Mutating an antibody against an MmcQ/YjbR family protein

Our target is an MmcQ/YjbR family DNA-binding protein from Alphaproteobacteria: MATLDDLRRLSLALPGAHEVTYKGAPWFNVGRKTFALVWNDRAVLKLDRAHQDLLFEIRPDVFQPCKVATVHWSYVDLAALEDAELETLVREAWTQIVPKKVSRAAG

We start from this antibody Fv, numbered sequentially along each chain: VH: QVQLVQSGAEVKKPGASVKVSCKAFGYTFTSYIIHWVRQAPGQGLEWVGWINPRNGYPRYAQKFQGRVTMTRDTSISTAYMELSRLRSDDTAVYYCARSSLVRPMAFDSWGQGTMVTVSS VL: DIQMTQSPSSVSASVGDRVTIACQASQYISNYLNWYQQRPGKAPQLLIYKASTLESGVPSRFSGSGSGTDFTLTINSLQPEDFATYYCQQLYKLPFTFGGGTKLEIK

Modelled complex:
Amino acid sequence: MATLDDLRRLSLALPGAHEVTYKGAPWFNVGRKTFALVWNDRAVLKLDRAHQDLLFEIRPDVFQPCKVATVHWSYVDLAALEDAELETLVREAWTQIVPKKVSRAAG
Amino acid sequence: QVQLVQSGAEVKKPGASVKVSCKAFGYTFTSYIIHWVRQAPGQGLEWVGWINPRNGYPRYAQKFQGRVTMTRDTSISTAYMELSRLRSDDTAVYYCARSSLVRPMAFDSWGQGTMVTVSS
Amino acid sequence: DIQMTQSPSSVSASVGDRVTIACQASQYISNYLNWYQQRPGKAPQLLIYKASTLESGVPSRFSGSGSGTDFTLTINSLQPEDFATYYCQQLYKLPFTFGGGTKLEIK
């Protein structure tokens, strides 16, 4: 079962990742771009849109649309995930916001 | 060791129904989607649908809507596909395959296949 | 539905050859493309997912490239065990559709 501490650990292990505090919650950034965050005690990831649409179809109890301003995110129920599953999703979120050269090298 | 084991070959007449089983071993059954894919003799692969074994909700390709039912029994880690009103062009090997609920874009383990023959 | 077109439908090659198989989607699919190997009488086996990522245990002589609509599977230094049929599959939108297959025969 994954936790918020797991989210922090996995996010900060990625190249260029750092944590900022915004309105009392951790946000995980590369530069000024955010790929993962905690909002209202819920985990939120920036996944590829086609991937999000499939996940909302497959696991609507785990993955739900998150509407923050004009940015499309996914809420993620961490307690429903294994550590390896969360690691996969966090890495994908990171690839969404890093330069293509960096994400291609990281795989 | 991850393994999907399917039920044995079936011979059916047109108009009948067939129910194929797929039993999962070596992993948490409710953490993976079960897909059904068929292959007519000498032909390519065709996706039939999936079932999310955690909530029991299926999705079917439009072509099979109304004739296919996918179910599961989590107590025995088994998924089922039932195809009704069989026609001769339903003759195929039916495969089950799994994909991660979080990365559904990789069918990383496949059952051995179940031959279903529909002949008059 | 997204149509997947593979070419060639068959190819004859010798052990040690470099073989290239093409797959074209009827519409944009990003990199949501898998390659499978199917040996006679066996279930398909995943070779490559996300267009270019080798599945665990797949020999490095296999490689995938492409994005958008045009994709390529390459086999460097063909081995006798590579005699099989190869399928591409898009996983961008339901229903998940396969290419028609490419049968690789040894001369």
């Amino acid at each position: 079962m994954a936790t918020l501490d797991d989210l922090r650990r996995l996010s900060l292990a990625l190249p260029g990742a750092h944590e900022v505090t915004y309105k009392g919650a951790p946000w995980f950034n590369v530069g000024r771009k955010t790929f993962a965050l905690v909002w209202n005690d819920r985990a939120v990831l920036k996944l590829d849109r086609a991937h999000q649409d499939l996940l909302f179809e497959i696991r609507p109890d785990v993955f739900q649309p998150c509407k923050v301003a004009t940015v499309h995110w996914s809420y993620v129920d961490l307690a429903a995930l294994e550590d390896a599953e969360l690691e996969t999703l966090v890495r994908e979120a990171w690839t969404q916001i890093v330069p293509k050269k960096v994400s291609r090298a990281a795989g | 060791q991850v393994q999907l084991v399917q039920s044995g070959a079936e011979v059916k007449k047109p108009g009948a129904s067939v129910k194929v089983s797929c039993k999962a071993f070596g992993y948490t059954f409710t953490s993976y989607i079960i897909h059904w894919v068929r292959q007519a003799p000498g032909q390519g692969l065709e996706w039939v649908g999936w079932i999310n074994p955690r909530n029991g909700y299926p999705r079917y390709a439009q072509k099979f809507q109304g004739r296919v039912t996918m179910t599961r029994d989590t107590s025995i880690s088994t998924a089922y596909m039932e195809l009704s009103r069989l026609r001769s062009d339903d003759t195929a090997v039916y495969y089950c395959a799994r994909s991660s609920l979080v990365r559904p874009m990789a069918f990383d383990s496949w059952g051995q296949g179940t031959m279903v023959t529909v002949s008059s | 539905d997204i149509q997947m077109t593979q070419s060639p439908s068959s190819v004859s090659a010798s052990v040690g050859d470099r073989v290239t198989i093409a797959c074209q989607a009827s519409q944009y699919i990003s990199n949501y493309l898998n390659w499978y190997q199917q040996r006679p009488g066996k279930a398909p086996q995943l070779l490559i997912y996300k267009a270019s990522t080798l599945e665990s245990g797949v020999p490095s002589r296999f490689s995938g490239s492409g994005s958008g609509t045009d994709f390529t599977l390459t086999i460097n230094s063909l081995q006798p065990e590579d005699f099989a049929t190869y399928y591409c599959q898009q996983l961008y939108k339901l229903p998940f559709t396969f290419g028609g297959g490419t049968k690789l025969e040894i001369k």

Every structure and binding outcome here is computed rather than measured.

We begin with light-chain Y32T + F96Y, and the design ranks worse. Light-chain Tyr32 normally hydrogen-bonds to the target's Asp48 and rests against Ala50 and His51, while light-chain Phe96 touches target Leu54. Threonine is probably too short to do the tyrosine's job, but the mutant has no reliable placement on the target, so that is an inference. The starting antibody remains our working design.

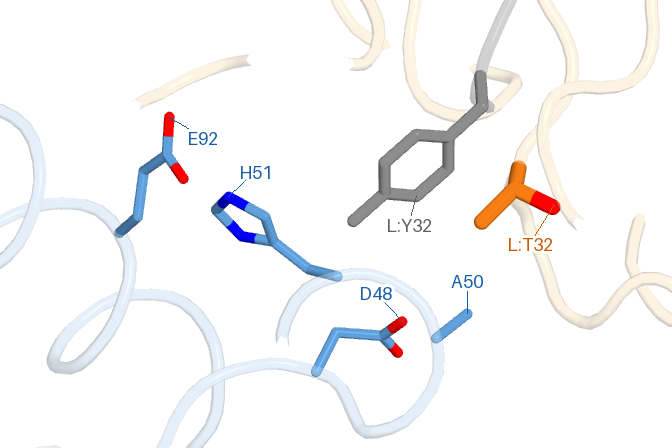
Light-chain Y32T, with the old side chain gray, the new one orange, and target Asp48, Ala50, His51 and Glu92 blue. Here and below, any dashes link polar atoms that lie close in one sampled model; the text follows the consensus of the predictions, so the two can differ.

Round two, heavy-chain V102A + M105L, is predicted to bind more weakly. In the working design, heavy-chain Val102 meets target Glu85 and Leu89, and heavy-chain Met105 meets target Leu54. Both replacements shorten a nonpolar side chain, but the resulting complex is too uncertain to show what goes missing.

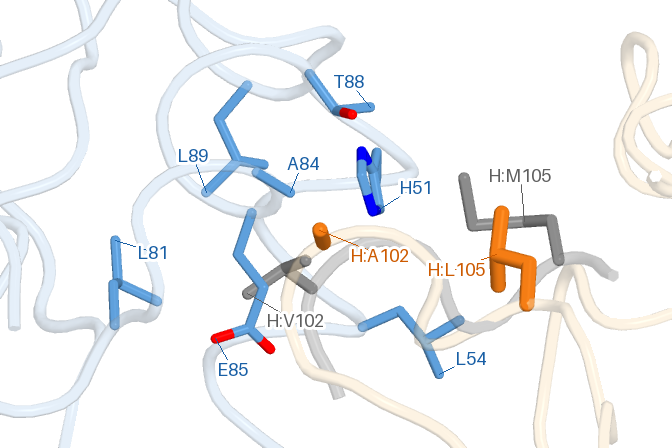
Heavy-chain V102A + M105L near target Leu54, Glu85 and Leu89.

Next comes heavy-chain N52Q + light-chain Y32S, and the predicted effect is negative. Two hydrogen bonds are at stake: heavy-chain Asn52 to the backbone of target Ile58, and light-chain Tyr32 to target Asp48. Glutamine may overshoot its partner and serine may fall short, though we have no trustworthy structure to check.

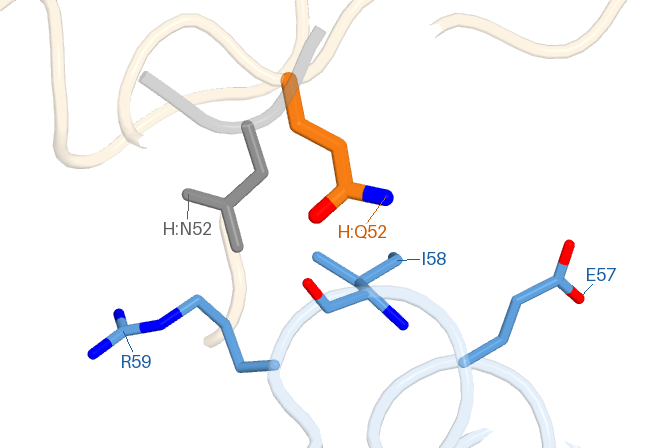
Heavy-chain N52Q beside target Glu57, Ile58 and Arg59.

With heavy-chain N52F + L101E, round four ranks far worse. Phenylalanine cannot make Asn52's hydrogen bond to the target backbone. Heavy-chain Leu101 lies against target Arg59, so glutamate might seem attractive there, but the target's nearby Glu85 could repel it. Again the mutant's position is unresolved, and we keep the starting antibody.

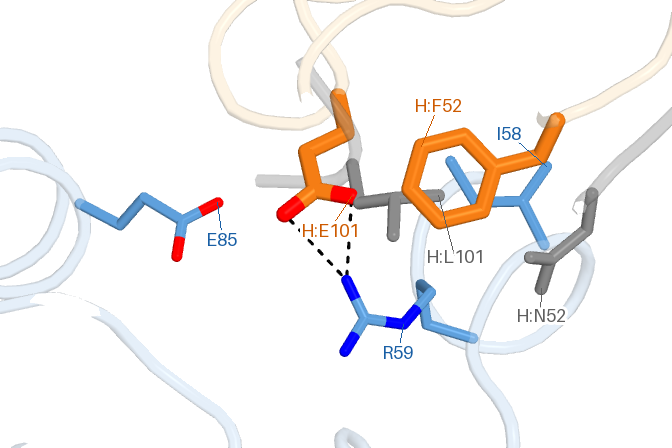
Heavy-chain N52F + L101E with target Ile58, Arg59 and Glu85.

Round five brings heavy-chain I33V + M105L, which ranks better. Val33 keeps isoleucine's contact with target Ile58. Leu105 touches target Leu54, as methionine does, and also reaches Ile58, so its branched shape may suit this hydrophobic side of the helix. Heavy-chain Asn52 gains a hydrogen bond to target Asp61 too. Remember that M105L also appears in round two, so its companion matters. This pair enters the working design.

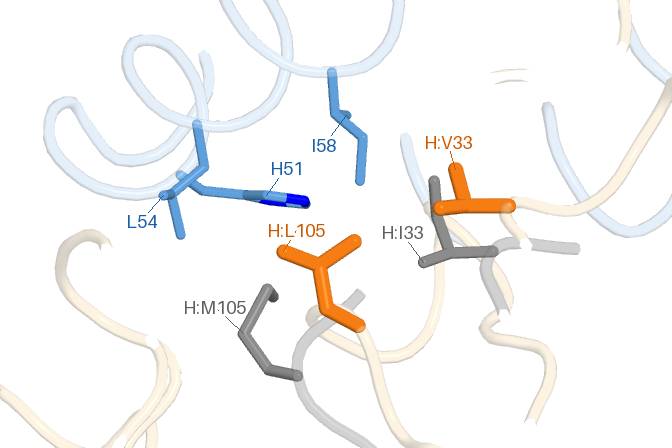
Heavy-chain I33V + M105L alongside target His51, Leu54 and Ile58.

For heavy-chain N55R + V102I, in round six, the predicted effect is strongly negative. Heavy-chain Asn55 only grazes target Pro60 and Asp61, while heavy-chain Val102 now sits against target Glu85 and Thr88. Both replacements add bulk and could cause crowding, but no dependable complex emerges to confirm that.

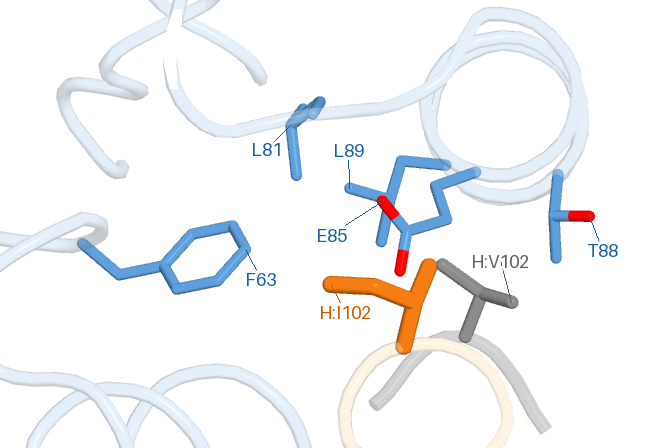
Heavy-chain V102I among target Phe63, Leu81, Glu85, Thr88 and Leu89.

Round seven, heavy-chain N52Y + V102N, ranks worse. Tyr52 leans on target Ile58 and Arg59 but gives up both of asparagine's hydrogen bonds. The polar Asn102 holds no lasting contact where valine touches target Glu85 and Thr88. Heavy-chain Arg54 also loses a salt bridge to target Asp61. Heavy-chain Asn55 picks up a bond to the target's Ile58 backbone, apparently too little to compensate.

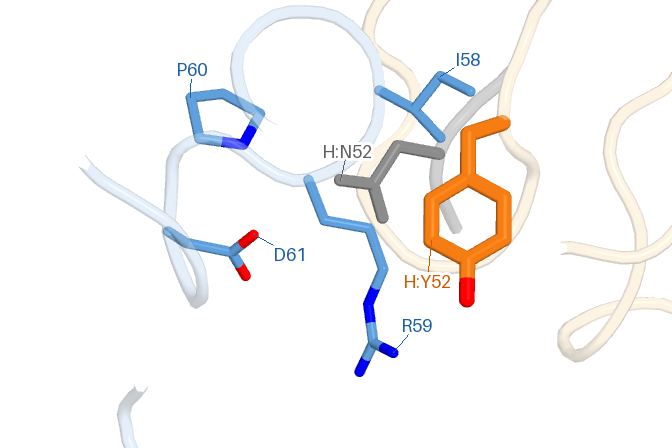
Heavy-chain N52Y next to target Ile58, Arg59, Pro60 and Asp61.

Now take heavy-chain V33F + L105G, which is predicted to bind much more weakly. Both original residues touch target Ile58, and heavy-chain Leu105 also covers target Leu54. We cannot place this mutant with confidence, but plausibly the ring crowds one side of that patch while glycine leaves the other bare.

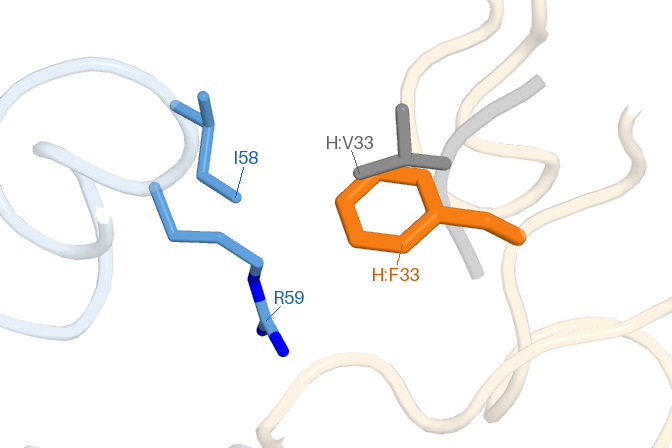
Heavy-chain V33F with target Ile58 and Arg59.

In round nine, heavy-chain S31D + R59Y ranks far worse. The antibody's own Arg59 forms a salt bridge with target Glu57, which neutral tyrosine cannot preserve. Heavy-chain Ser31 just brushes target Arg59 and Glu85, so aspartate would face mixed charges. Losing the bridge is a reasonable suspect, although the mutant's binding geometry is uncertain. We still hold the round-five design.

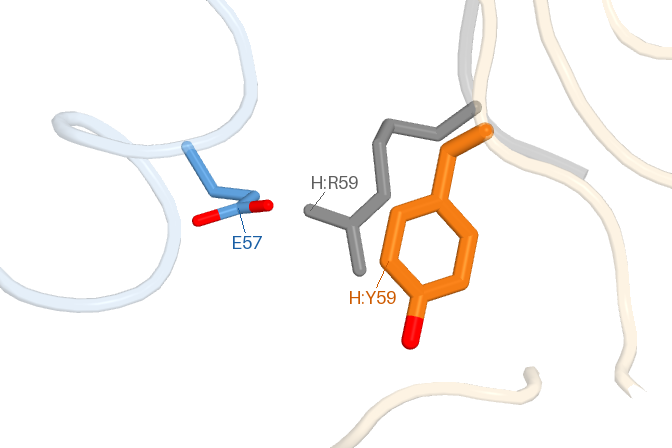
Heavy-chain R59Y and target Glu57.

Round ten is heavy-chain V102A + P104Y, and the predicted effect is strongly positive. Proline has no consistent contact, whereas Tyr104 spreads across target His51, Thr88 and Glu92, linking two helical stretches. Ala102 keeps valine's contact with target Glu85 but no longer packs against Thr88, perhaps making room for the ring. That could explain why V102A fares differently than in round two, though neither mutation is tested alone. Light-chain Leu94 also gains contact with target Leu54. We carry both mutations forward.

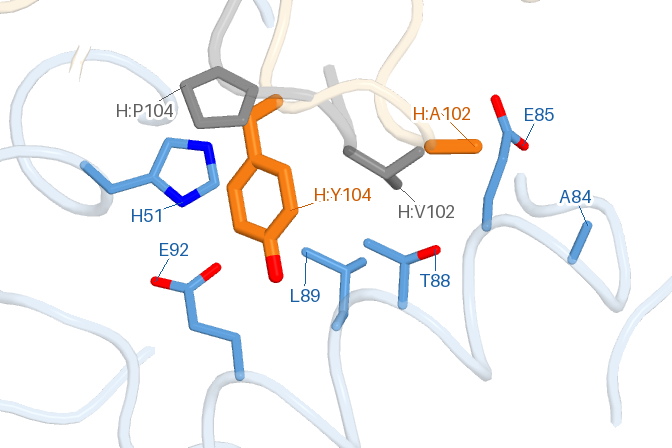
Heavy-chain V102A + P104Y near target His51, Glu85, Thr88 and Glu92.

Against that new working design, heavy-chain V33I + A102Y ranks far worse. Ile33 touches target Ile58 but lacks valine's contact with target Arg59, and heavy-chain Arg54 stops packing against target Asp61. Tyr102 actually adds target Thr88 to alanine's Glu85 contact. The ring may be too bulky here, but these modest contact changes do not explain so large a drop.

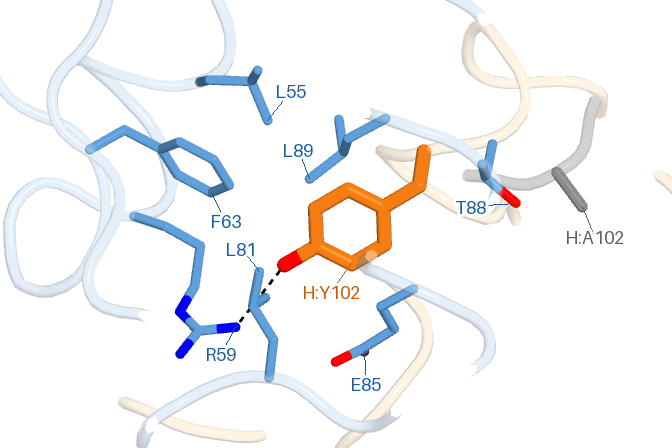
Heavy-chain A102Y near target Phe63, Glu85 and Thr88, with the old binder overlaid on the new pose.

Round twelve, heavy-chain N52P + S99D, is predicted to bind far more weakly. Pro52 touches target Ile58 but cannot supply asparagine's hydrogen bonds to Ile58 and Asp61. Asp99 loses serine's faint contact with target Ile58. The antibody shifts, parting heavy-chain Val33 from target Ile58 and Arg59 and breaking a bond from heavy-chain Ser31's backbone to that arginine. We keep neither mutation.

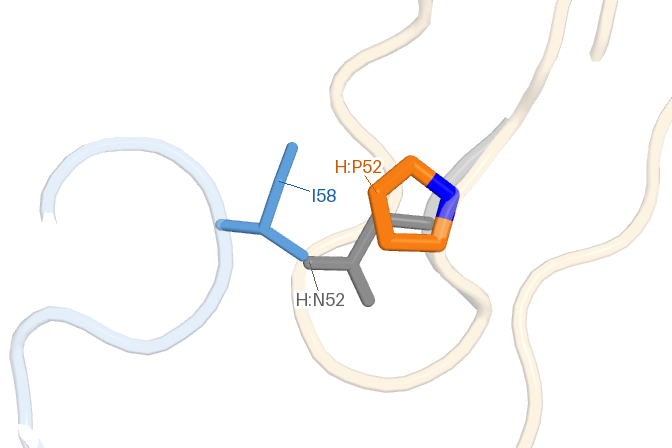
Heavy-chain N52P beside target Ile58, with the old binder overlaid on the new pose.

With heavy-chain Y32H + R54Y, round thirteen is predicted to bind more tightly. Heavy-chain Arg54 has a salt bridge to target Asp61, but it also sits close to the positive target Arg59. Tyr54 stays against Asp61 without that repulsion, which may be worth more than the bridge. Heavy-chain His32, like the tyrosine before it, only skims target Arg59 and Glu85, so its share is unclear. Both join the working design.

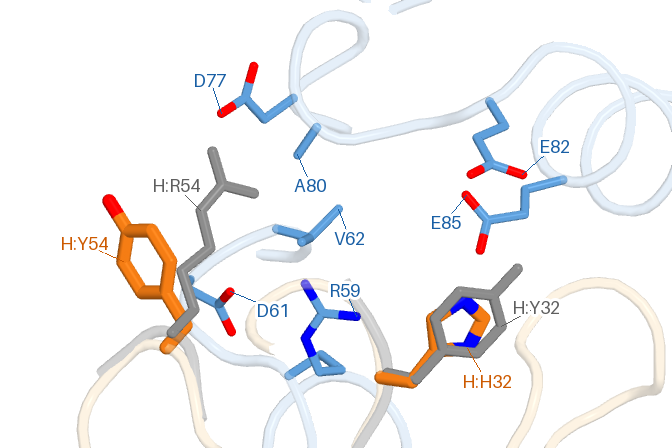
Heavy-chain Y32H + R54Y with target Arg59, Asp61, Glu82 and Glu85.

Round fourteen pairs heavy-chain A102Y + light-chain Y92I, and the predicted effect is strongly negative. Light-chain Ile92 retains tyrosine's contact with target Ala50. Heavy-chain Tyr102 reaches target Phe63, Leu81, Glu85 and Leu89, but loses a backbone hydrogen bond that alanine now makes to target Thr88. Heavy-chain Leu101 trades target Phe63 for His51, Leu55 and Ile58, and heavy-chain Asn52 lets go of target Asp61. The ring seems to gain its contacts at its neighbours' expense.

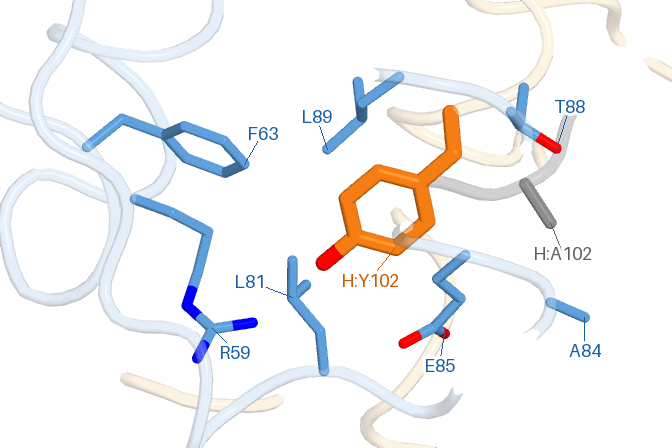
Heavy-chain A102Y among target Phe63, Leu81, Glu85, Thr88 and Leu89.

In round fifteen, heavy-chain N52S + Y104N ranks worse. The shorter Ser52 loses both hydrogen bonds and hardly reaches target Ile58. Asn104 hydrogen-bonds to target Glu92 but gives up tyrosine's coverage of His51 and Thr88. Light-chain Tyr32 switches its hydrogen bond from target Asp48 to Glu92, which also gains a salt bridge from light-chain Lys50. These polar gains apparently do not offset the losses.

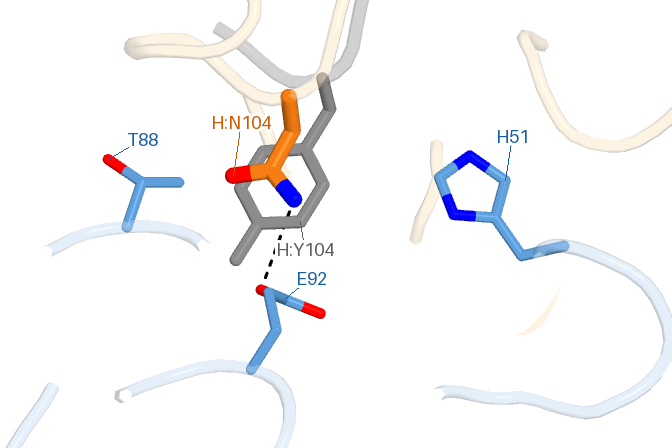
Heavy-chain Y104N with target His51, Thr88 and Glu92.

So the best design is the one from round thirteen, carrying heavy-chain Y32H + I33V + R54Y + V102A + P104Y + M105L and an unchanged light chain. It ranks far better than the start, and its interface is predicted with confidence.

Here is its sequence: VH: QVQLVQSGAEVKKPGASVKVSCKAFGYTFTSHVIHWVRQAPGQGLEWVGWINPYNGYPRYAQKFQGRVTMTRDTSISTAYMELSRLRSDDTAVYYCARSSLARYLAFDSWGQGTMVTVSS VL: DIQMTQSPSSVSASVGDRVTIACQASQYISNYLNWYQQRPGKAPQLLIYKASTLESGVPSRFSGSGSGTDFTLTINSLQPEDFATYYCQQLYKLPFTFGGGTKLEIK

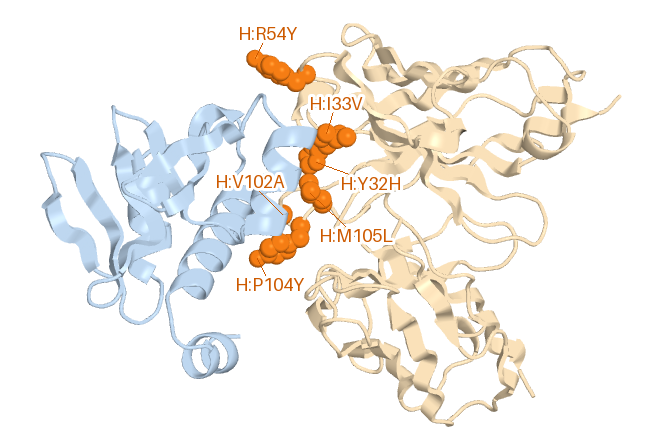
The final complex, with the target pale blue, the antibody pale orange, and side chains that differ from the start as orange spheres.

What does this target want from a binder? Because the mutations come in pairs, lessons about single positions remain inferences. The predictions favor compact hydrophobic side chains around target Leu54, Leu55 and Ile58, namely heavy-chain Val33 and Leu105, supported by heavy-chain Trp50 and light-chain Leu94 and Phe96. They favor an aromatic heavy-chain Tyr104 across target His51, Thr88 and Glu92, with a small heavy-chain Ala102 nearby and a nonpolar heavy-chain Leu101 against target Phe63.

Around that packing, they favor well-matched polar partners: heavy-chain Asn52 for the target's Ile58 backbone and Asp61, heavy-chain Arg59 for target Glu57, and light-chain Tyr32 for target Asp48. Near target Arg59, they lean toward a neutral heavy-chain Tyr54. And they advise against replacing heavy-chain Asn52, shrinking light-chain Tyr32, putting bulky residues at heavy-chain 33 or 102, or introducing acids at heavy-chain 31, 99 or 101.